# Mutating a minibinder against an archaeal pyridoxamine 5'-phosphate oxidase N-terminal domain-containing protein

Target sequence: MRIPEEIRNILYGNYFGYVCTSDKNDQPHLTPVFFIYDENSQKLFFITNDRSKKVKNLAENPNISITIDIRDPVNPFNNEGVMAQGTATITDKAPIYFLSEETLQLYYDIYQEFKSKYQKVIENKPLGENDVIIQINVEKIVYWKGPHFKSVLFKKDE

Starting binder sequence: GDEELEALLEEMEAELRESAKGSSDEELFRLLRRFIRRLNAMDEAIAREIARHEKSGDPDSGEIIRELRRERERIARVKERLIRLFFQLLAAR

Predicted structure:
């Protein structure tokens, strides 16, 4: 499914966003992540520590959103952004020696995407044993530019 | 045994380090996958031998099964070390 060009430009042109998760008691948790977007799968990915509050929350409640915004410090009517929401999948992090070839391939592919986008950061911060990949299955995107909004709904893969 | 698996690990690690000097990331990943596939085949063979001993009822089966399980653990540690080395080599390039 093709997304609107303005949304695509934000998802590909920006690498930093704010992820919101919540526990079973609806306590929100909002923290920054580096993310990538894969157009072929229409998913967002980020890497995080497996003991983080984000992962604990997602194990209890898979609902997730991420906001990517572009602020104009001179003219706020040029402020632009997206919020993507849906459900998260935590990549199975069995002990590394149980990784299937399929899972190892996924780790390599996602690492290469992060390396391509974040070369200098990744040079000093290899994928660690305690890192997991979070996949966001996008169900809805809200786009804004200044006071104007539009929404895109995605079909669920059942 | 232990000495044979450790020698194999040393050989695989040396090959990964040497390949990292001149190969693309994709070539290095293909090398890792070949090593992991070989180790998985060794592990699957051991799993089949454990199953055979569990069915046999031989008095020595318990000790044999324990030793075979230890070998599976050693193979698992070898796989872990190789995957860690691979990502370290990618990060350093």
């Amino acid at each position: 499914m093709r997304i609107p060009e303005e949304i695509r430009n934000i998802l590909y042109g920006n690498y930093f966003g704010y992820v919101c998760t919540s526990d079973k008691n609806d306590q929100p948790h909002l923290t920054p992540v580096f993310f990538i977007y894969d157009e072929n799968s229409q998913k967002l990915f980020f890497i995080t520590n497996d003991r983080s509050k984000k992962v604990k929350n997602l194990a209890e409640n898979p609902n997730i959103s991420i906001t990517i915004d572009i602020r104009d410090p001179v003219n706020p009517f040029n402020n632009e952004g997206v919020m993507a929401q849906g459900t998260a999948t935590i990549t199975d992090k069995a002990p590394i020696y149980f990784l299937s070839e399929e899972t190892l391939q996924l780790y390599y592919d996602i690492y290469q995407e992060f390396k391509s986008k974040y070369q200098k950061v990744i040079e000093n911060k290899p994928l660690g044993e305690n890192d997991v990949i979070i996949q966001i299955n996008v169900e809805k995107i809200v786009y804004w530019k200044g006071p104007h909004f539009k929404s895109v709904l995605f079909k669920k893969d059942e | 045994g232990d000495e044979e698996l450790e020698a194999l690990l040393e050989e695989m690690e040396a090959e990964l380090r040497e390949s990292a000097k001149g190969s693309s990331d994709e070539e290095l990943f293909r090398l890792l996958r070949r090593f992991i596939r070989r180790l998985n085949a060794m592990d699957e063979a051991i799993a089949r031998e454990i199953a055979r001993h569990e069915k046999s009822g031989d008095p020595d089966s318990g000790e044999i099964i324990r030793e075979l399980r230890r070998e599976r653990e050693r193979i698992a540690r070898v796989k872990e070390r190789l995957i860690r080395l691979f990502f370290q080599l990618l990060a350093a390039r």

The site on this archaeal target combined a helical stretch, Glu101 to Lys115, with neighbouring loops. From the 93-residue binder's second helix, Phe29 and Leu32 lay against target Leu104, Arg33 and Arg37 paired with target Glu101, and Asp25 and Glu26 made hydrogen bonds. From its third helix, Phe86, Phe87 and Leu90 gathered around target Tyr108.

All structures and binding outcomes here were computed from modeled complexes, not measured. Every mutation was made in the binder, and each mutant was compared with the parent sequence, meaning the best design up to that point.

## p.Asp25Tyr + p.Phe29Thr

In the second helix, Asp25 hydrogen-bonded to target Gln112 and formed a salt bridge with Lys115, while Phe29 rested on target Leu104, Gln105 and Tyr108. With both mutations, the modeled complex seemed far more loosely bound. The mutant could not be placed reliably. Losing either the charge or the broad aromatic surface may have been responsible.

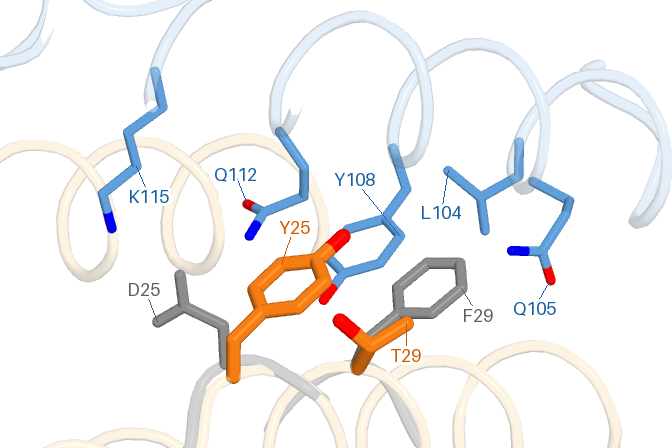
p.Asp25Tyr + p.Phe29Thr overlaid on the parent's pose near target Tyr108 and Lys115, with old side chains gray, new ones orange and target residues blue. Each close-up shows one of several predicted models, with close polar atoms joined by dashes; the text follows the consensus of the predictions, so the two can differ.

## p.Asp25Glu + p.Arg93Gln

Asp25 faced target Gln112 and Lys115, whereas the binder's terminal Arg93 had no stable partner. These mutations were predicted to render the binder less potent than the parent sequence. Its position was uncertain. Glutamate kept the charge, so side-chain length may have mattered, although the terminal mutation could also have contributed.

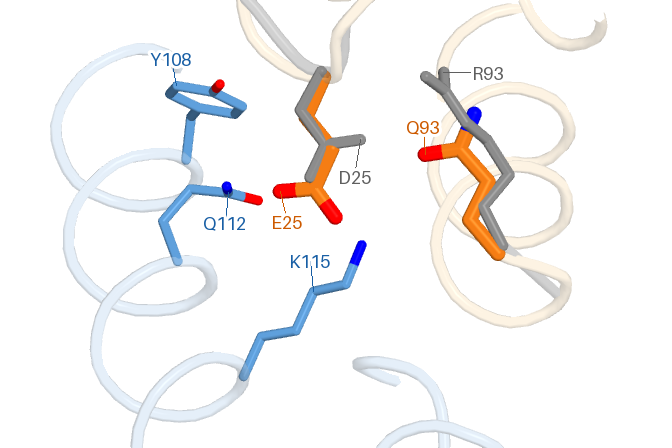
p.Asp25Glu + p.Arg93Gln overlaid on the parent's pose, with target Tyr108, Gln112 and Lys115.

## p.Glu26Phe + p.Arg93Ala

Glu26, in the second helix, lay against target Tyr108 and hydrogen-bonded to it; Arg93 was unengaged. Once both were replaced, the predicted interaction weakened greatly, and no dependable arrangement emerged. A phenylalanine side chain cannot accept a conventional hydrogen bond, which was one plausible cause.

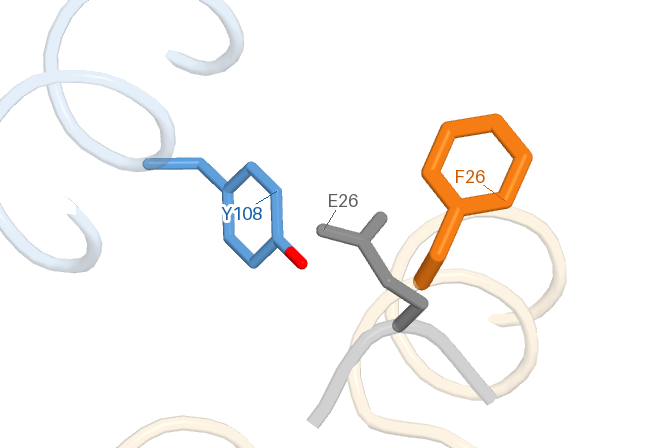
p.Glu26Phe beside target Tyr108.

## p.Arg33Lys + p.Arg93Lys

Arg33 formed a salt bridge with target Glu101 and a hydrogen bond with Gln105, while Arg93 lacked a lasting contact. With lysine at both positions, the modeled complex seemed more tightly bound, and this mutant became the parent sequence.

Lys33 kept the hydrogen bond and leaned against Glu101, and binder Lys93 grazed target Lys115. Binder Lys79 lost its hold on target Tyr97. These contacts did not readily explain the gain.

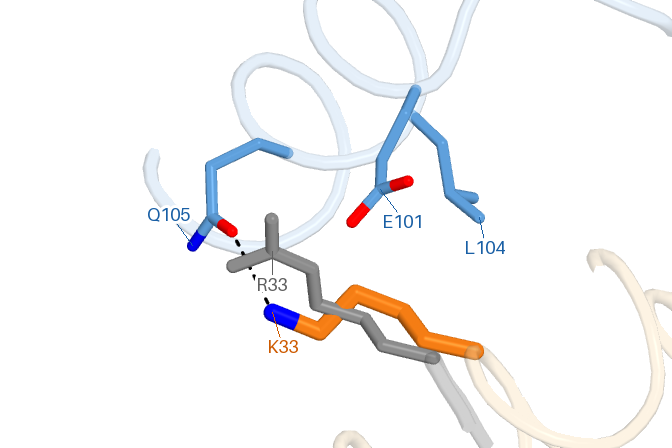
p.Arg33Lys with target Glu101, Leu104 and Gln105.

## p.Arg84His + p.Leu90Glu

In the third helix, Arg84 paired with target Glu129. Leu90 nestled against target Tyr108 and Tyr111, with a backbone hydrogen bond to Lys115. The mutations were expected to make the binder much less potent. Its placement was unresolved. Putting a carboxylate against aromatic rings probably carried a cost, since a charged group must shed water to sit there.

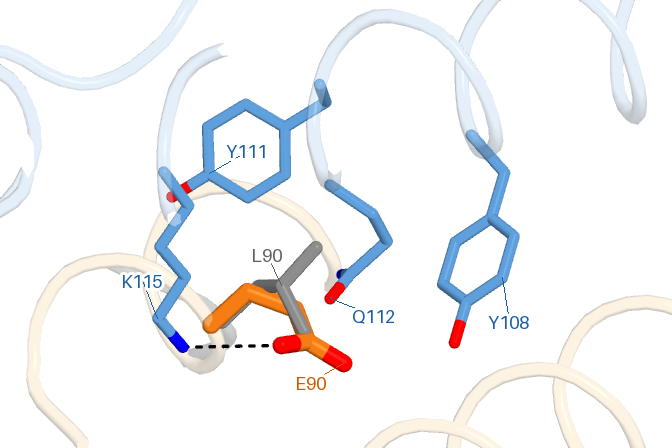
p.Leu90Glu with target Tyr108, Tyr111, Gln112 and Lys115.

## p.Phe87Trp + p.Ala91Gln

Phe87 sat among target Tyr107, Tyr108, Tyr111 and Leu127, and Ala91 touched target Pro126. Once these larger residues were introduced, the computed interaction weakened.

Trp87 kept the tyrosines but lost Leu127. Gln91 left Pro126 for Tyr111 and a hydrogen bond to the Leu127 backbone. Binder Leu90 lost its backbone bond, and Arg84 no longer packed against target Glu129. The added bulk may have disturbed the fit.

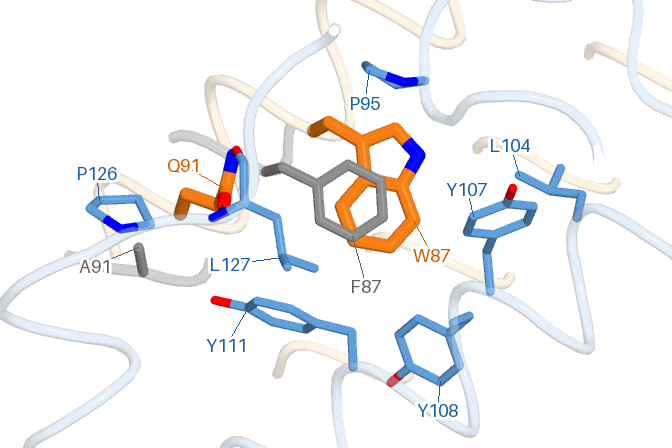
p.Phe87Trp + p.Ala91Gln among target Tyr107, Tyr108, Tyr111, Pro126 and Leu127.

## p.Glu73Ala + p.Arg84Val

Glu73, in the third helix, had no regular target contact, while Arg84 made its salt bridge with target Glu129. With both mutations, the modeled complex seemed more tightly bound, and they were carried into the parent sequence.

Ala73 remained unengaged, and Val84 only brushed Glu129. The salt bridge therefore appeared dispensable, though the contacts left the improvement unexplained.

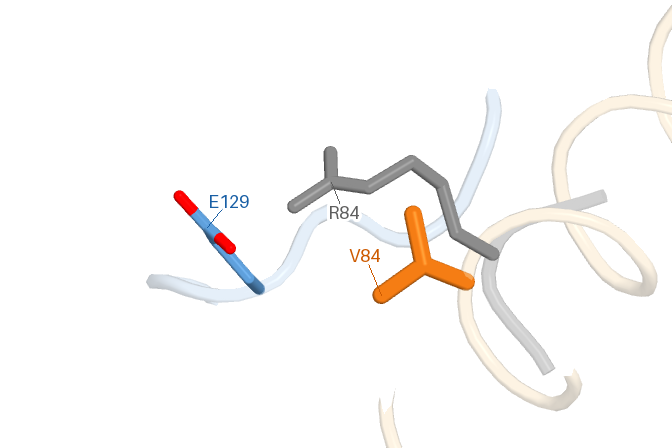
p.Arg84Val beside target Glu129.

## p.Lys33Met + p.Phe87Leu

Lys33 contacted target Glu101 and Gln105, and Phe87 occupied the tyrosine-lined pocket. This pair was predicted to leave the binder far less potent, and the model settled on no convincing pose. Methionine removed a positive charge beside an acid, and leucine removed an aromatic ring; either could have mattered.

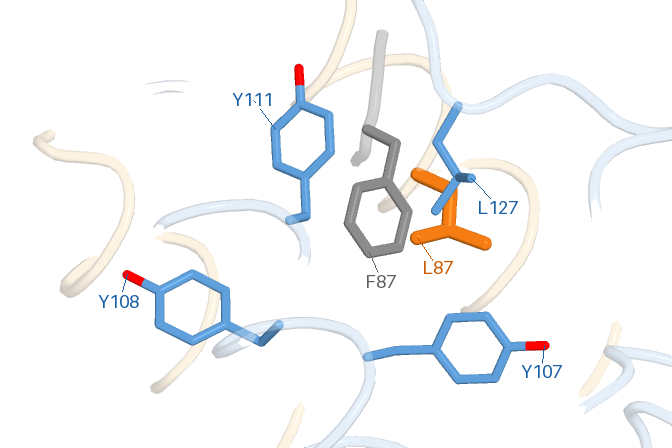
p.Phe87Leu with target Tyr107, Tyr108, Tyr111 and Leu127.

## p.Glu26Trp + p.Leu32Phe

Glu26 hydrogen-bonded to target Tyr108, and Leu32 lay on target Leu104. Once both became aromatic, the predicted interaction weakened sharply. The binding geometry was uncertain, but the loss of the carboxylate or crowding along the second helix offered possible reasons.

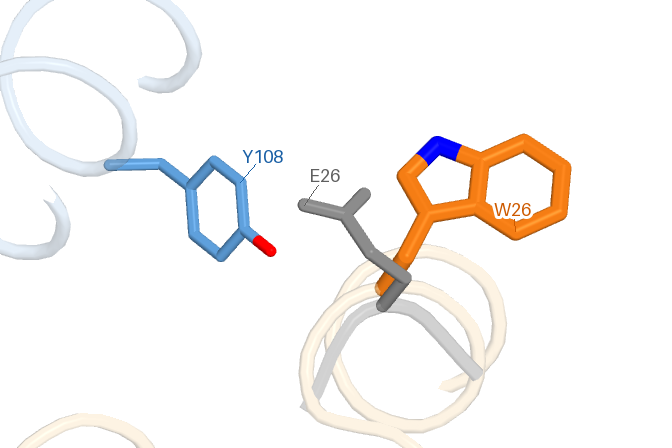
p.Glu26Trp beside target Tyr108.

## p.Glu26Lys + p.Ile83Leu + p.Phe87Arg

Glu26 engaged target Tyr108, Ile83 touched target Leu104 from the third helix, and Phe87 filled the pocket by Tyr107 and Tyr111. With these mutations, the modeled complex seemed much looser and had no well-defined orientation. Charge reversal at position 26 and a charge in the largely hydrophobic pocket were both suspects.

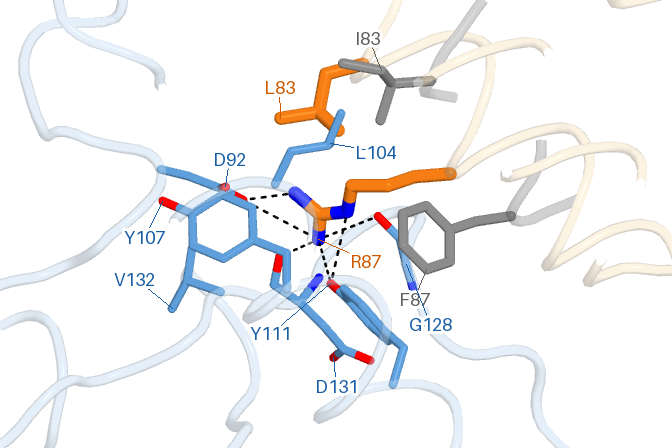
p.Phe87Arg + p.Ile83Leu with target Leu104, Tyr107 and Tyr111.

## p.Lys79Arg + p.Phe86Glu

Lys79, in the third helix, no longer had a steady partner, while Phe86 lay against target Tyr108. The mutations were expected to render the binder far less potent than the parent sequence.

Arg79 rested on target Tyr97 and bonded to its backbone, and binder Phe87 gained a backbone bond to target Tyr111. Glu86, however, made no lasting contact. Uncovering Tyr108 probably outweighed those additions.

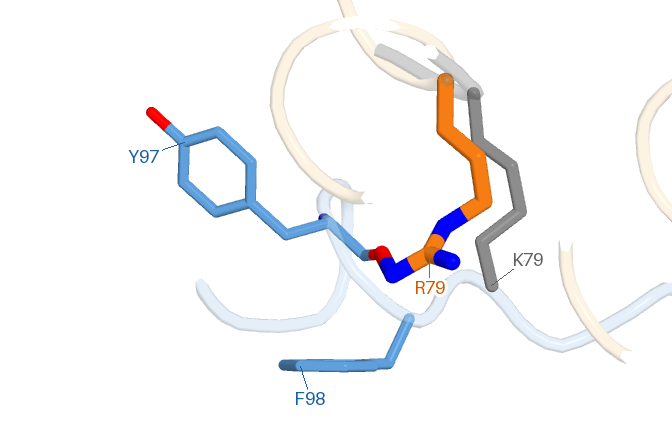
p.Lys79Arg with target Tyr97 and Phe98.

## p.Asp25Ser + p.Glu26Phe + p.Ile83Trp

Asp25 bound target Gln112 and Lys115, Glu26 bound Tyr108, and Ile83 met Leu104. Once all three were mutated, the computed interaction weakened greatly, leaving the binder without a trustworthy position. Both acidic anchors had gone and a large ring had been added, so the cause could not be isolated.

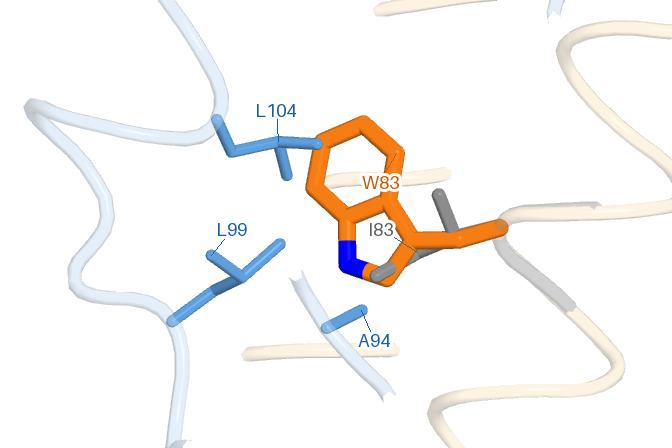
p.Ile83Trp overlaid on the parent's pose, with target Ala94, Leu99 and Leu104.

## p.Glu26Trp + p.Arg37Asn + p.Phe87Val

Glu26 and Phe87 both contacted target Tyr108, and Arg37 formed a salt bridge with target Glu101. With these mutations, the modeled complex seemed far more loosely bound. Its structure was doubtful. Valine was probably too small for the pocket, and Glu26's side-chain hydrogen bonding was again at stake.

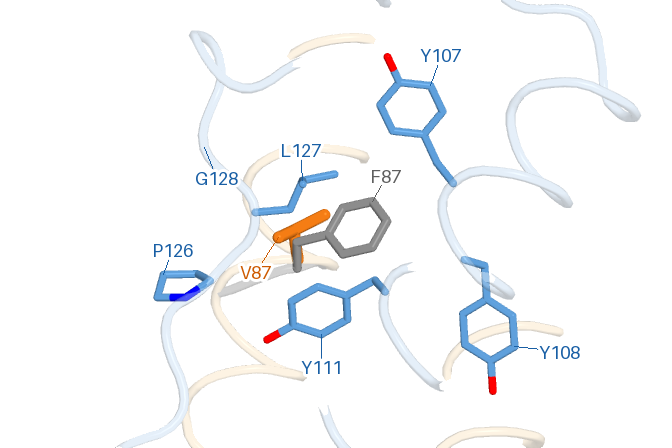
p.Phe87Val with target Tyr107, Tyr108, Tyr111 and Leu127.

## p.Arg37Glu + p.Asn40Ala

Arg37 paired with target Glu101, while Asn40, further along the second helix, had no consistent contact. The pair was predicted to make the binder much less potent.

Glu37 sat near the like-charged Glu101, Ala40 stayed unengaged, and binder Lys33 lost both Glu101 and Gln105. Repulsion may have been costly with no lysine contact to offset it, but the loss of Asn40 could also have contributed.

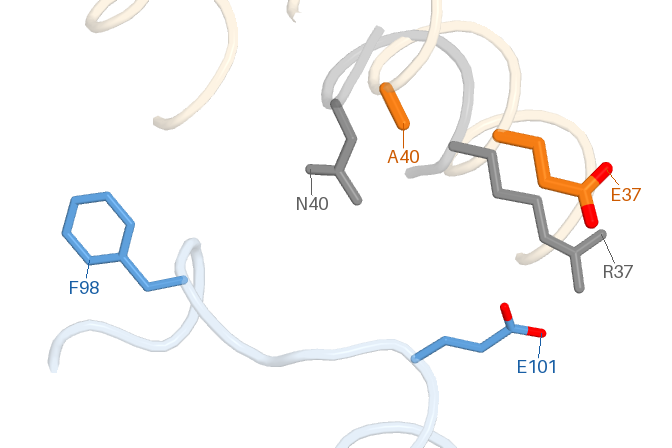
p.Arg37Glu + p.Asn40Ala with target Phe98 and Glu101.

## p.Leu90Met + p.Lys93Gln

Leu90 lay on target Tyr108 and Tyr111, and binder Lys93 skimmed target Lys115. Once both mutations were introduced, the predicted interaction weakened.

Met90 kept the old contacts and also pressed against target Gln112 and Lys115, while Gln93 grazed Lys115 and Gln119. Binder Glu26 lost its hydrogen bond to target Tyr108, which may have counted for more than the wider packing.

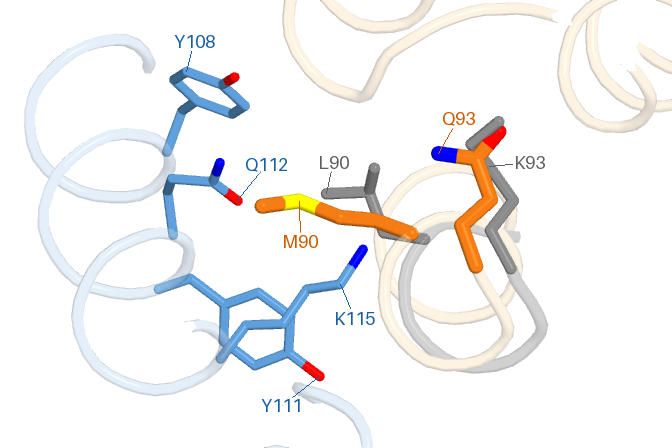
p.Leu90Met + p.Lys93Gln with target Tyr108, Tyr111, Gln112 and Lys115.

## p.Phe29Leu + p.Lys93Arg

Phe29 spanned target Leu104, Gln105 and Tyr108, while binder Lys93 lay at the rim. With these mutations, the modeled complex seemed much more loosely bound and could not be assembled reliably. Arg93 had been present in the well-placed starting design, so the smaller, nonaromatic Leu29 was the likelier cause.

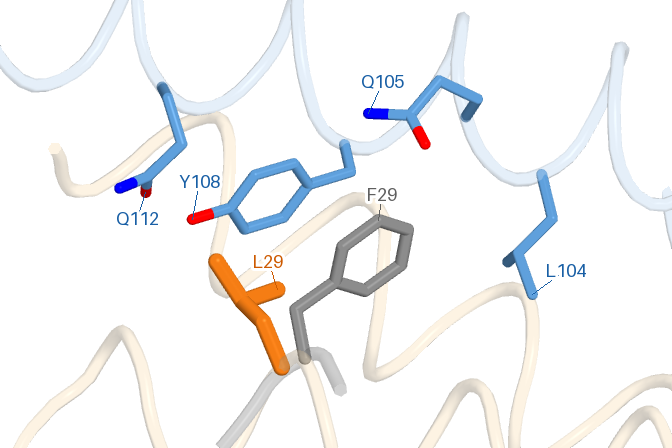
p.Phe29Leu overlaid on the parent's pose, with target Leu104, Gln105 and Tyr108.

## p.Lys33Arg + p.Glu80Lys + p.Phe87Leu

Lys33 met target Glu101 and Gln105, Glu80 sat near the like-charged target Glu129, and Phe87 occupied its pocket. These mutations were expected to leave the binder far less potent.

Arg33 shifted to target Leu104, and Lys80 bonded to the Glu129 backbone. Leu87 kept its other neighbours and gained a backbone bond to Tyr111, but lost Tyr108. Binder Ile36 and Lys79 picked up target Leu104 and Tyr97, respectively. The gains apparently could not offset the losses at positions 33 and 87.

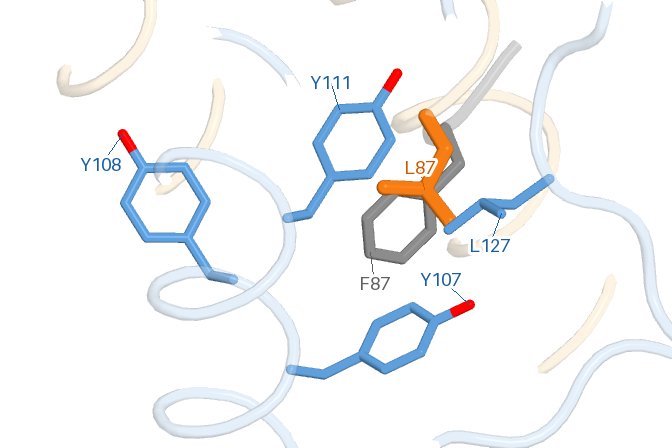
p.Phe87Leu among target Tyr107, Tyr108, Tyr111 and Leu127.

## p.Arg37Glu + p.Asp43Ser + p.Phe87Tyr

Arg37 paired with target Glu101, Asp43 in the second helix had no stable partner, and Phe87 sat among the target's tyrosines. Once these mutations were introduced, the predicted interaction strengthened, and the mutant became the parent sequence.

Tyr87 hydrogen-bonded to the backbone of target Tyr107 and Tyr108 while still resting on Tyr111 and Leu127. Ser43 bonded to the target Tyr97 backbone. Binder Ile36 reached target Leu99 and Leu104, as Leu32 and Ile83 left Leu104.

Glu37 again lay near Glu101, but here Lys33 gave up Gln105 and formed a salt bridge with that target acid. This pairing and the new hydrogen bonds may have offset the repulsion, although no mutation could be credited alone.

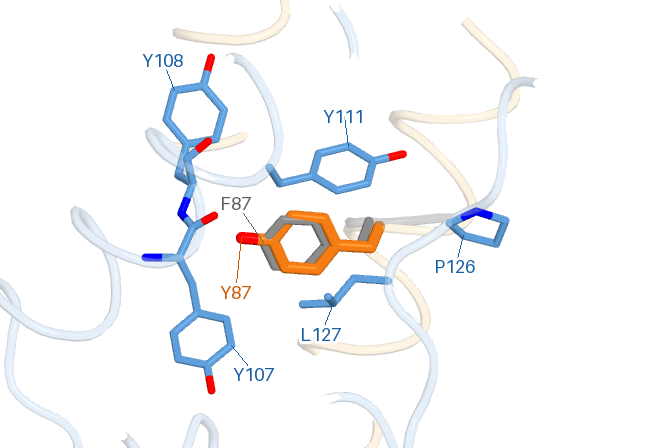
p.Phe87Tyr with target Tyr107, Tyr108, Tyr111, Pro126 and Leu127.

## The resulting design and the target's preferences

The best design carried p.Arg33Lys + p.Arg37Glu + p.Asp43Ser + p.Glu73Ala + p.Arg84Val + p.Phe87Tyr + p.Arg93Lys. It was predicted to bind far better than the starting binder, with a confidently modeled interface.

Final binder sequence: GDEELEALLEEMEAELRESAKGSSDEELFRLLKRFIERLNAMSEAIAREIARHEKSGDPDSGEIIRELRRERARIARVKERLIVLFYQLLAAK

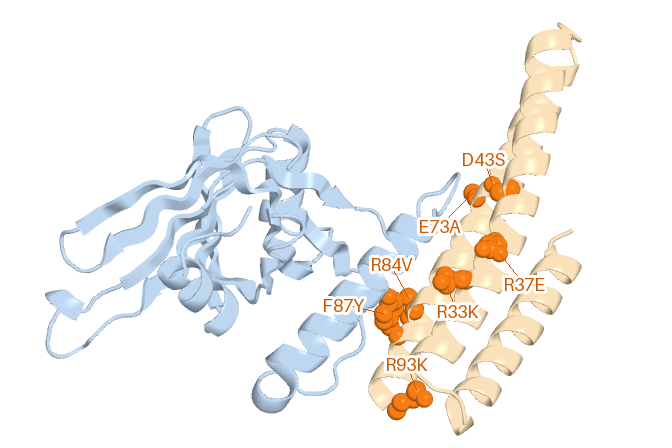
The final complex, with the target pale blue, the binder pale orange and side chains differing from the start as orange spheres.

The predictions favored a hydrophobic core around target Tyr108, built from binder Phe29, Phe86, Leu90 and a single aromatic ring at position 87. Tyrosine there combined packing with hydrogen bonding. At the edges, they favored Asp25 facing target Gln112, Glu26 facing Tyr108, Lys33 facing Glu101, and Ser43 and Ile36 against the loop holding Tyr97 and Leu99.

The models disfavored mutants that shrank the core aromatics, enlarged position 87 to tryptophan, put charges into the core or replaced Asp25 or Glu26. The salt bridges from binder positions 37 and 84 appeared expendable, though Glu37 was favored only in a design where Lys33 still engaged target Glu101. Because the mutations always came in groups, these preferences remained inferences.